Client: The target is a DUF4375 domain-containing protein from a Chloroflexota bacterium.

Target sequence: MVYFALIPRVAGTVDEQYATTKSWTKGLQMLWATQLVDDEVNNGGFNQYFFNRSGQWAMEAIEGFRLIGVIERAEIVKAAVDQFFADAPTLRRYYQEHTLESFSESYKHTQLDRLDKRWYAAPNFHLARTEYIRRHPDEFTLPPPR

Starting minibinder: MTEEEGEEVLEFEVDGKRVKVVYDLLSNSLSIYIDDVKDLEEAKRLLRKVVKKVKKLAKSDKIPRASRIRFIRRRLR

The two are predicted to dock like this:
């Protein structure tokens, strides 16, 4: 619920969005980053996560999962970042072209499948996140509109 | 006043699966919905056929450039 209230406060380019979210509390950064990776990966795997530049928040996701005690998911995101950098020389042109066709082709050039499968098999983390929010209400006051 | 089209929607079948491709003009996002997909591996395989179908239906290269392109696998299951 709080996550959907954050969406209208985040606008512009990915870099502008990132700068906005970096001004938030640690709790809100955790909420944003963990929800973003979960949405992207559950829908289209880590390739989609990186293709859309949602990986800009990967460090915040790693730190966020650690903050709520969900170590396995933090480790998966970290491994995915490492694998993405290893694949990057091959992926660059497809990601820069940024078309439906290059999106489809990019899947042939990543080695992220095992990490996607680990993500889908990992235990649900939403209860742990909800409990953190309940215990830290001051971190989840919505940022003022500008 | 709105001069934008809002959404453009293509609906078709690929390998007996219903597919909906939605371009949201306001967010500049292209979303691909595929019904009854078992897993990501099947989604990736079907995506290649979706690309061909979209190019044919949209008169080749009429697909707008989107800032985000994503599957939306319904959070069912």
């Amino acid at each position: 619920m709080v996550y959907f209230a954050l969406i209208p406060r985040v606008a512009g380019t990915v870099d502008e969005q990132y700068a906005t979210t970096k001004s938030w509390t640690k709790g809100l950064q955790m909420l944003w980053a963990t929800q973003l990776v979960d949405d992207e990966v559950n829908n289209g795997g880590f390739n989609q996560y990186f293709f859309n530049r949602s990986g800009q928040w990967a460090m915040e996701a790693i730190e966020g999962f650690r903050l709520i005690g969900v170590i396995e998911r933090a480790e998966i995101v970290k491994a995915a970042v490492d694998q993405f950098f290893a694949d990057a020389p091959t992926l660059r042109r497809y990601y820069q072209e940024h078309t439906l066709e290059s999106f489809s082709e990019s899947y042939k050039h990543t080695q992220l499948d095992r990490l996607d499968k680990r993500w889908y098999a990992a235990p649900n983390f939403h209860l742990a996140r909800t409990e953190y929010i309940r215990r830290h209400p001051d971190e989840f006051t919505l940022p003022p509109p500008r | 006043m709105t001069e934008e089209e809002g959404e453009e929607v293509l609906e078709f079948e690929v390998d007996g699966k219903r597919v909906k491709v939605v371009y949201d003009l306001l967010s500049n996002s292209l979303s691909i919905y595929i019904d009854d997909v078992k897993d990501l591996e099947e989604a990736k395989r079907l995506l290649r056929k979706v690309v061909k179908k979209v190019k044919k239906l949209a008169k080749s290269d009429k697909i707008p450039r989107a800032s985000r392109i994503r599957f939306i696998r319904r959070r069912l299951r």

Consultant: All structures and binding effects discussed here are computed, not measured.

Client: What does R73->G do, in the binder's tail?

Consultant: Predicted affinity barely moves. R73 rests against target N43 and hydrogen-bonds to it through the backbone, while glycine makes no steady contact. That attachment seems dispensable, and the starting design remains the parent, the best so far.

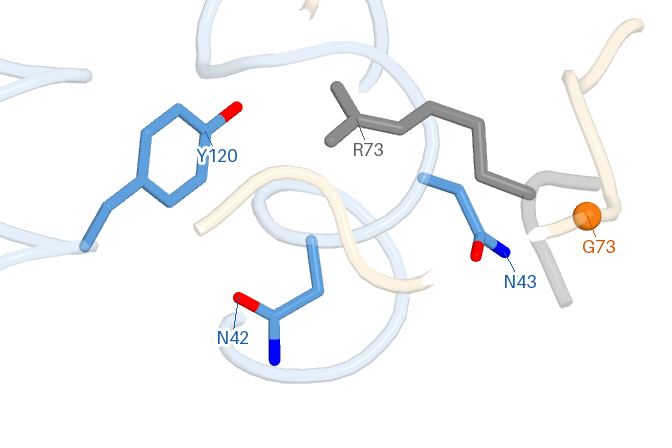
R73->G near target N42, N43 and Y120, with the old side chain gray, the new one orange and target residues blue. Each close-up shows one of several predicted models, with close polar atoms joined by dashes; the text goes by what most predictions agree on, which may be fewer bonds.

Client: And R68->P, in the binder's fourth strand?

Consultant: Predicted affinity holds level. R68 only grazes target N52 and H98, whereas proline settles against N52. The preceding loop gains hydrogen bonds to target Q96 and H98, but binder L30 leaves target L100, so the changes may cancel.

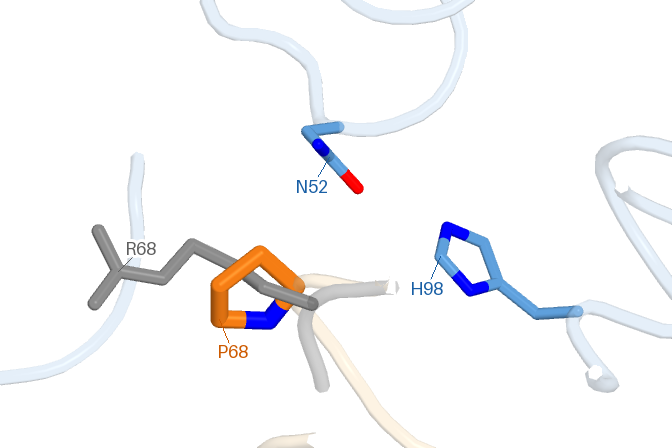
R68->P with target N52 and H98.

Client: What about L47->Q, in the binder's first helix?

Consultant: Predicted affinity falls. Leucine lies across target F103, S104 and Y107, and glutamine keeps only F103. A polar amide is probably a poor cover for this largely aromatic surface.

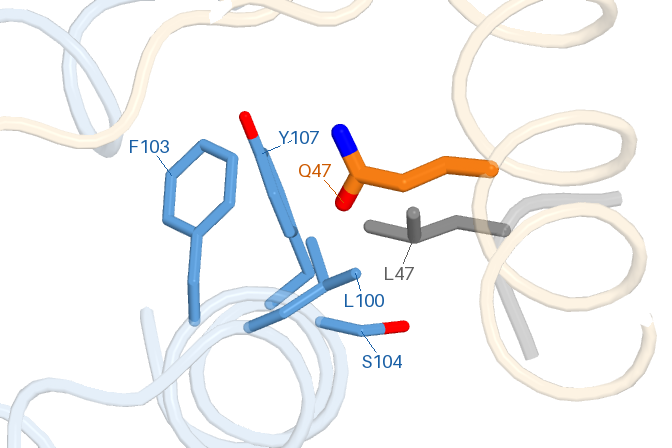
L47->Q beside target L100, F103, S104 and Y107.

Client: How does L30->W fare, in the third strand?

Consultant: There is no real change in predicted affinity. Tryptophan touches target L100 just as leucine does, so the extra bulk appears tolerated but unrewarded. The parent stays.

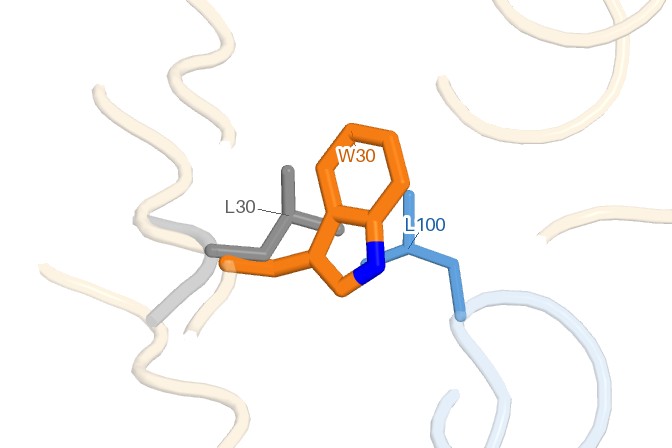
L30->W next to target L100.

Client: What happens with K44->F in the first helix plus R70->H in the fourth strand?

Consultant: Predicted affinity falls sharply. Phenylalanine keeps the lysine's contact with target Y107 but cannot form its salt bridge to target D113. Histidine loosens the arginine's contact with target Q48. The lost charge pair is a plausible cause, though this round cannot separate the mutations.

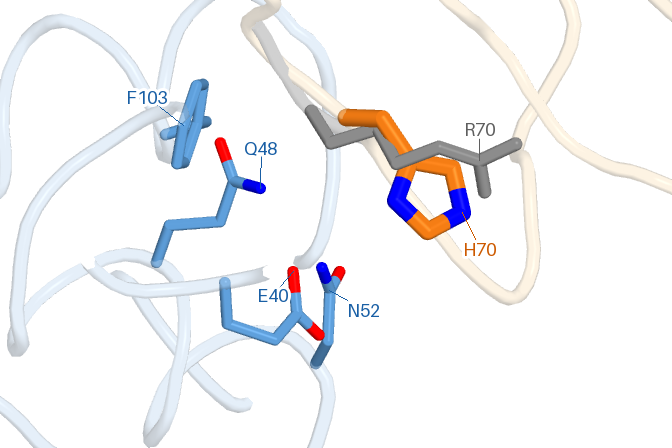
R70->H among target E40, Q48, N52 and F103.

Client: And L40->Q, in the same helix as K44?

Consultant: It lowers predicted affinity. Leucine sits against target G44 and D116; glutamine hydrogen-bonds to D116 but gives up G44, and binder I32 loses target L100. An exposed hydrogen bond competes with water and may not repay the lost nonpolar contact.

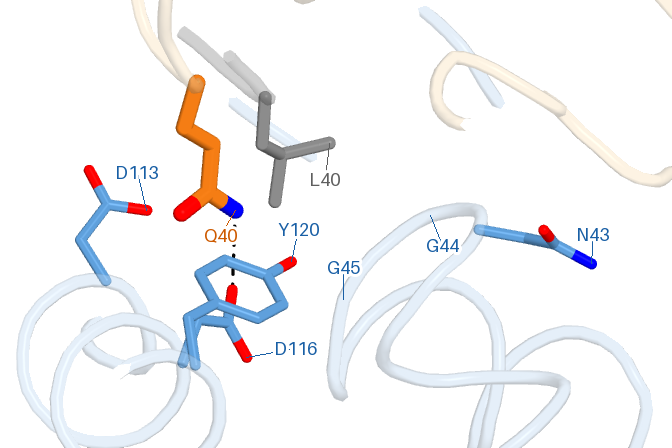
L40->Q with target N43, G44, G45, D113, D116 and Y120.

Client: What comes of I69->D, in the fourth strand?

Consultant: A large fall in predicted affinity. Isoleucine nestles among target F51, T99, L100 and F103, with a backbone hydrogen bond to N52. Aspartate holds none of these steadily, and the binder shifts position. Burying a charge in that greasy patch is likely too costly.

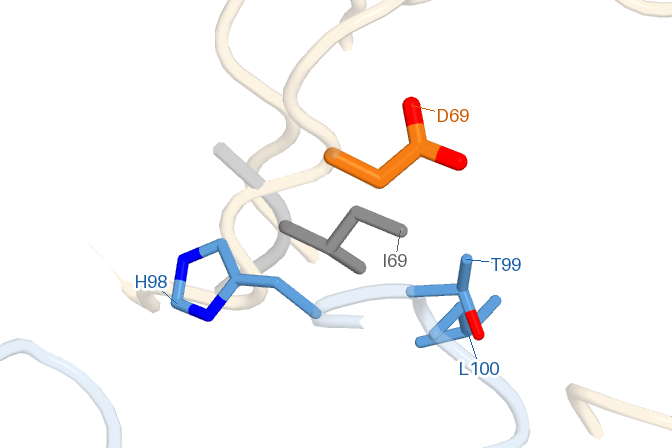
I69->D near target H98, T99 and L100, with the old binder overlaid on the new pose.

Client: How about R48->E, in the first helix?

Consultant: Predicted affinity rises. Arginine puts a positive charge close to target K108, and glutamate turns that likely repulsion into a salt bridge. This appears to outweigh binder L40 slipping off target D116. The mutation is carried forward in the new parent.

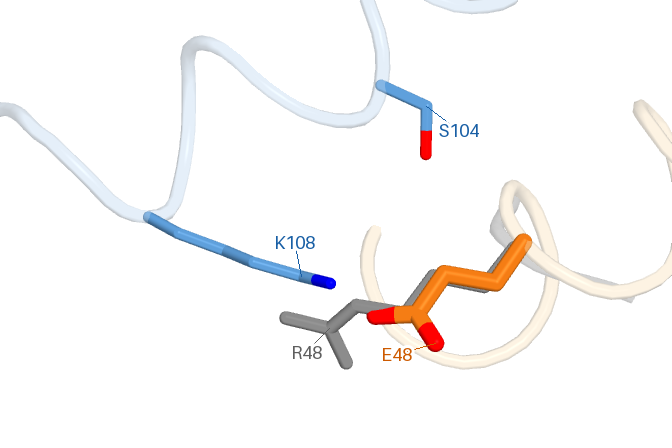
R48->E with target S104 and K108.

Client: What do K55->W, in that helix, and R70->Y do together?

Consultant: Against the new parent, predicted affinity falls. Tryptophan forfeits the lysine's salt bridge to target E101, tyrosine merely brushes target E40, Q48 and N52, and binder R73 lets go of target N43. Neither ring finds a snug seat, and either could be responsible.

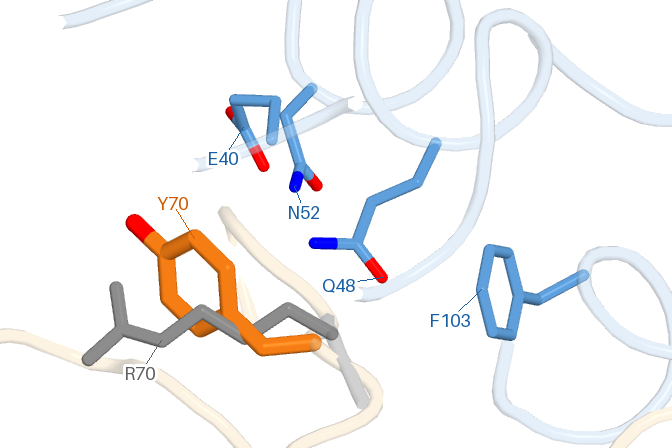
R70->Y near target E40, Q48, N52 and F103.

Client: And I32->F, in the third strand?

Consultant: Predicted affinity goes down. Both side chains reach target L100, but with phenylalanine, binder L30 loses L100, R70 loses target Q48 and F71 loses target F103. Despite some gains elsewhere, the larger ring may be pushing its neighbors out of place.

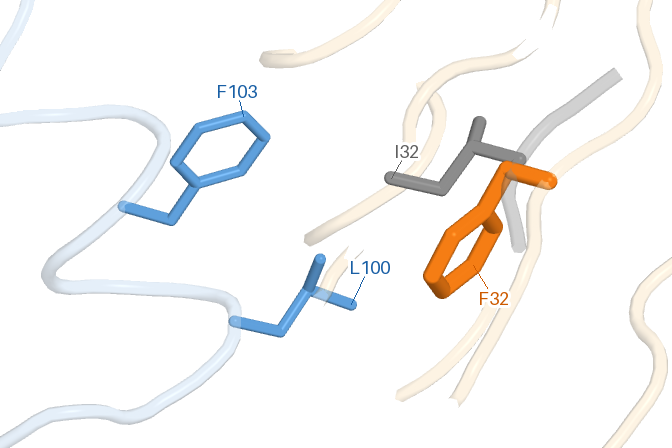
I32->F beside target L100 and F103.

Client: What about P64->Y, in the loop before the fourth strand, with R70->S?

Consultant: The pair raises predicted affinity. Proline has no steady target contact, and tyrosine only skims target H98 and T99. Serine trades the arginine's contact with target Q48 for a hydrogen bond to N52. A small polar group may suit that spot, but neither mutation can be credited alone. Both join E48 in the parent.

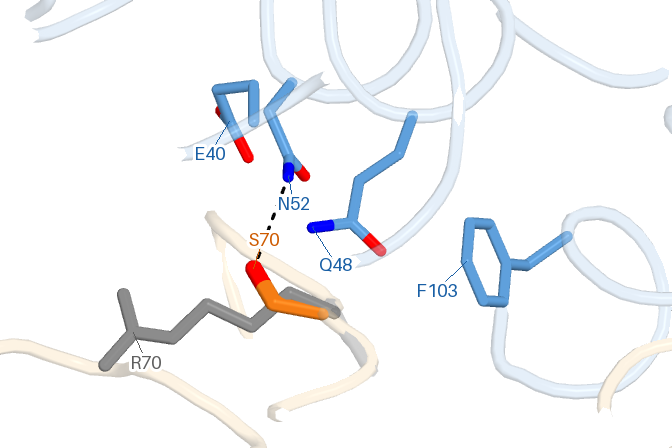
R70->S with target E40, Q48, N52 and F103.

Client: How does L30->A combine with L47->F?

Consultant: Predicted affinity falls. Alanine no longer reaches target L100. Phenylalanine picks up L100 and keeps target F103 and S104, but misses Y107. The earlier glutamine also lost Y107, which suggests that contact matters, although the alanine could share the blame here.

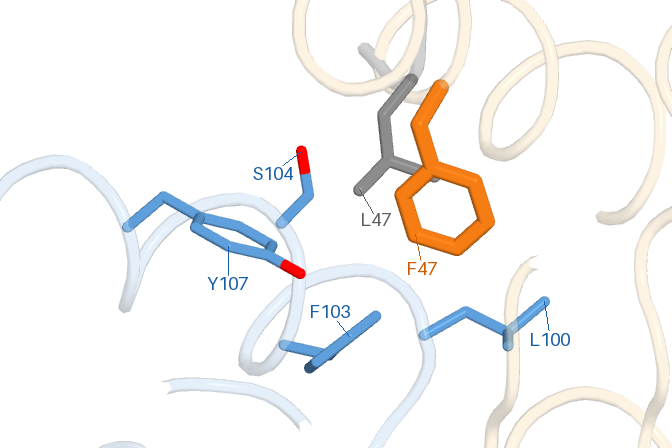
L47->F against target L100, F103, S104 and Y107.

Client: And S67->D, in the loop, with F71->I in the fourth strand?

Consultant: Predicted affinity stays about where it is. Aspartate keeps the serine's backbone hydrogen bond to target H98, a link that needs no particular side chain. Isoleucine preserves the phenylalanine's contacts with target G44, F103 and Y107 and its backbone bond to Q48, and adds N43. Neither is kept.

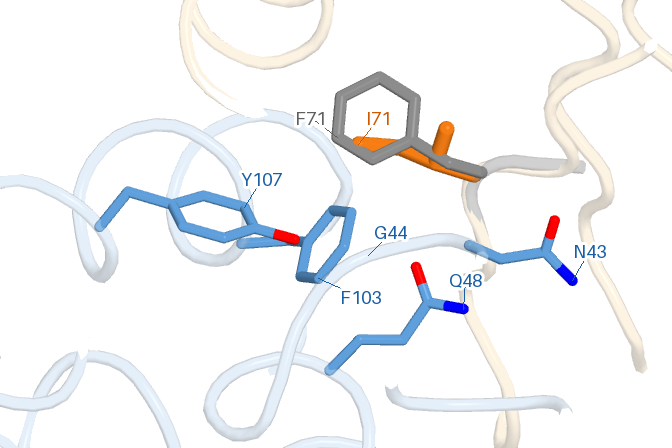
F71->I among target N43, G44, Q48, F103 and Y107.

Client: What if F71->I comes with L26->A, in another loop?

Consultant: The pair leaves predicted affinity essentially unchanged. Binder position 26 has no steady target contact either way, and I71 makes the same contacts as in the previous round. Together, these rounds suggest position 71 can do without an aromatic ring if it stays hydrophobic.

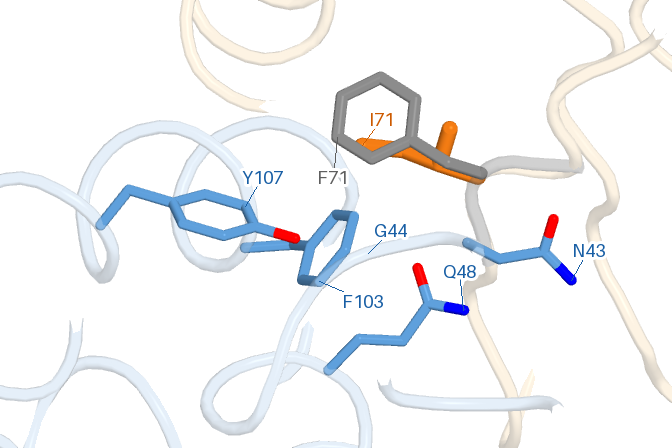
F71->I, from the pairing with L26->A, near target N43, G44, Q48, F103 and Y107.

Client: What does K44->N do?

Consultant: Predicted affinity falls steeply. Asparagine still touches target Y107, but it is short and neutral, and the salt bridge to target D113 disappears. Phenylalanine lost the same bridge, and this lone mutation strengthens the inference that the positive charge matters.

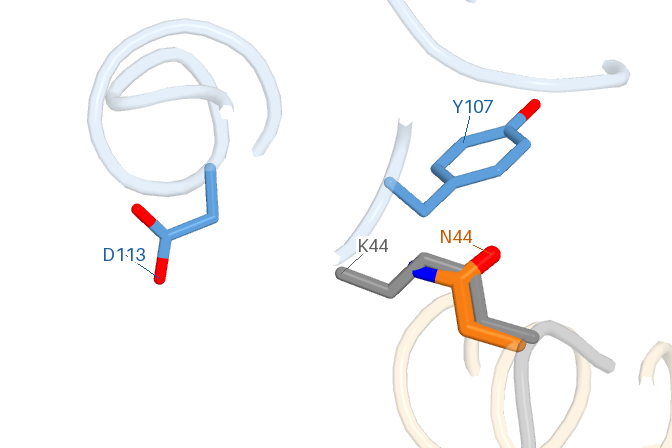
K44->N with target Y107 and D113.

Client: And S70->P?

Consultant: It brings a large fall in predicted affinity. The serine's hydrogen bond to target N52 goes, and proline lies against target F51, H98, L100 and F103, while binder I69 loses F51 and T99. Proline has a constrained backbone with no amide hydrogen, so it probably distorts the strand and unseats I69.

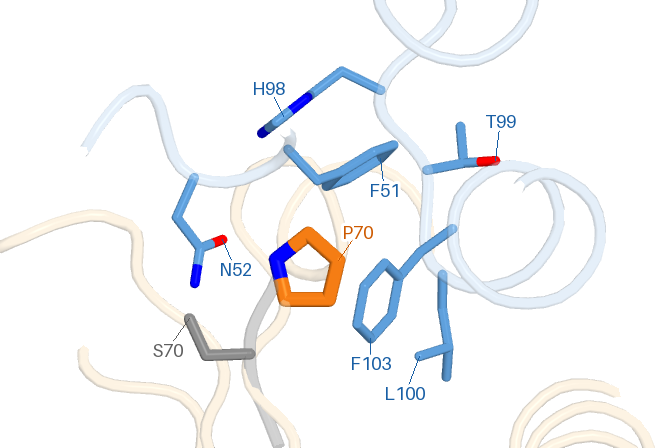
S70->P near target F51, N52, H98, T99, L100 and F103, with the old binder overlaid on the new pose.

Client: What about A66->P, in the loop, with L76->V in the tail?

Consultant: Predicted affinity falls. Alanine and proline both just brush target H98, and position 76 has no steady contact before or after, so the direct contacts explain little. Nearby, binder I69 loses target T99 and S70 loses its bond to N52. A stiffer loop might be the cause, but the mutations are not separated.

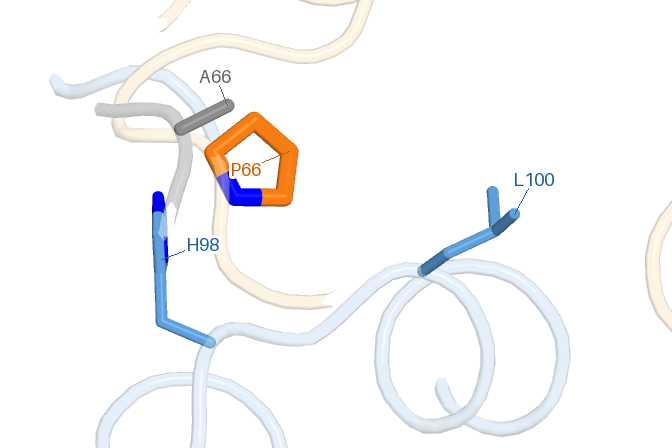
A66->P beside target H98 and L100.

Client: Which design comes out best overall?

Consultant: The one carrying R48->E, P64->Y and R70->S. Its predicted affinity is above the starting design's, and its interface is modelled with confidence.

Final sequence: MTEEEGEEVLEFEVDGKRVKVVYDLLSNSLSIYIDDVKDLEEAKRLLEKVVKKVKKLAKSDKIYRASRISFIRRRLR

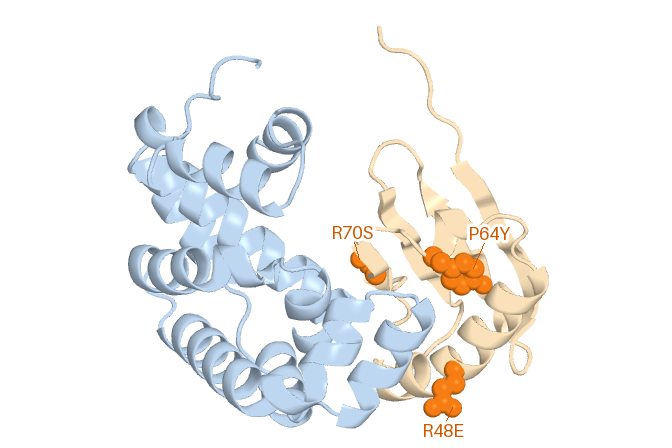
The whole final complex, with the target pale blue, the binder pale orange and side chains that differ from the start as orange spheres.

Client: So what does this target want from a binder?

Consultant: The predictions favor a hydrophobic center with matched charges around it. Binder I69 covers target F51, T99, L100 and F103, while L47 and F71 lie against F103 and Y107, with isoleucine apparently acceptable at 71. Leucine is preferred over glutamine at binder 40, and isoleucine over phenylalanine at 32, whereas position 30 accepts more bulk.

For charge, they favor lysine at binder 44 facing target D113 and glutamate at 48 facing target K108. Binder K55 pairs with target E101, though its value is never isolated. The fourth strand makes backbone hydrogen bonds to target N52 and Q48, and serine at 70 is favored in combination with tyrosine at 64.

The predictions argue against polar or charged side chains at binder 40, 47 and 69, a neutral residue at 44, a positive charge facing target K108, and proline at binder 70.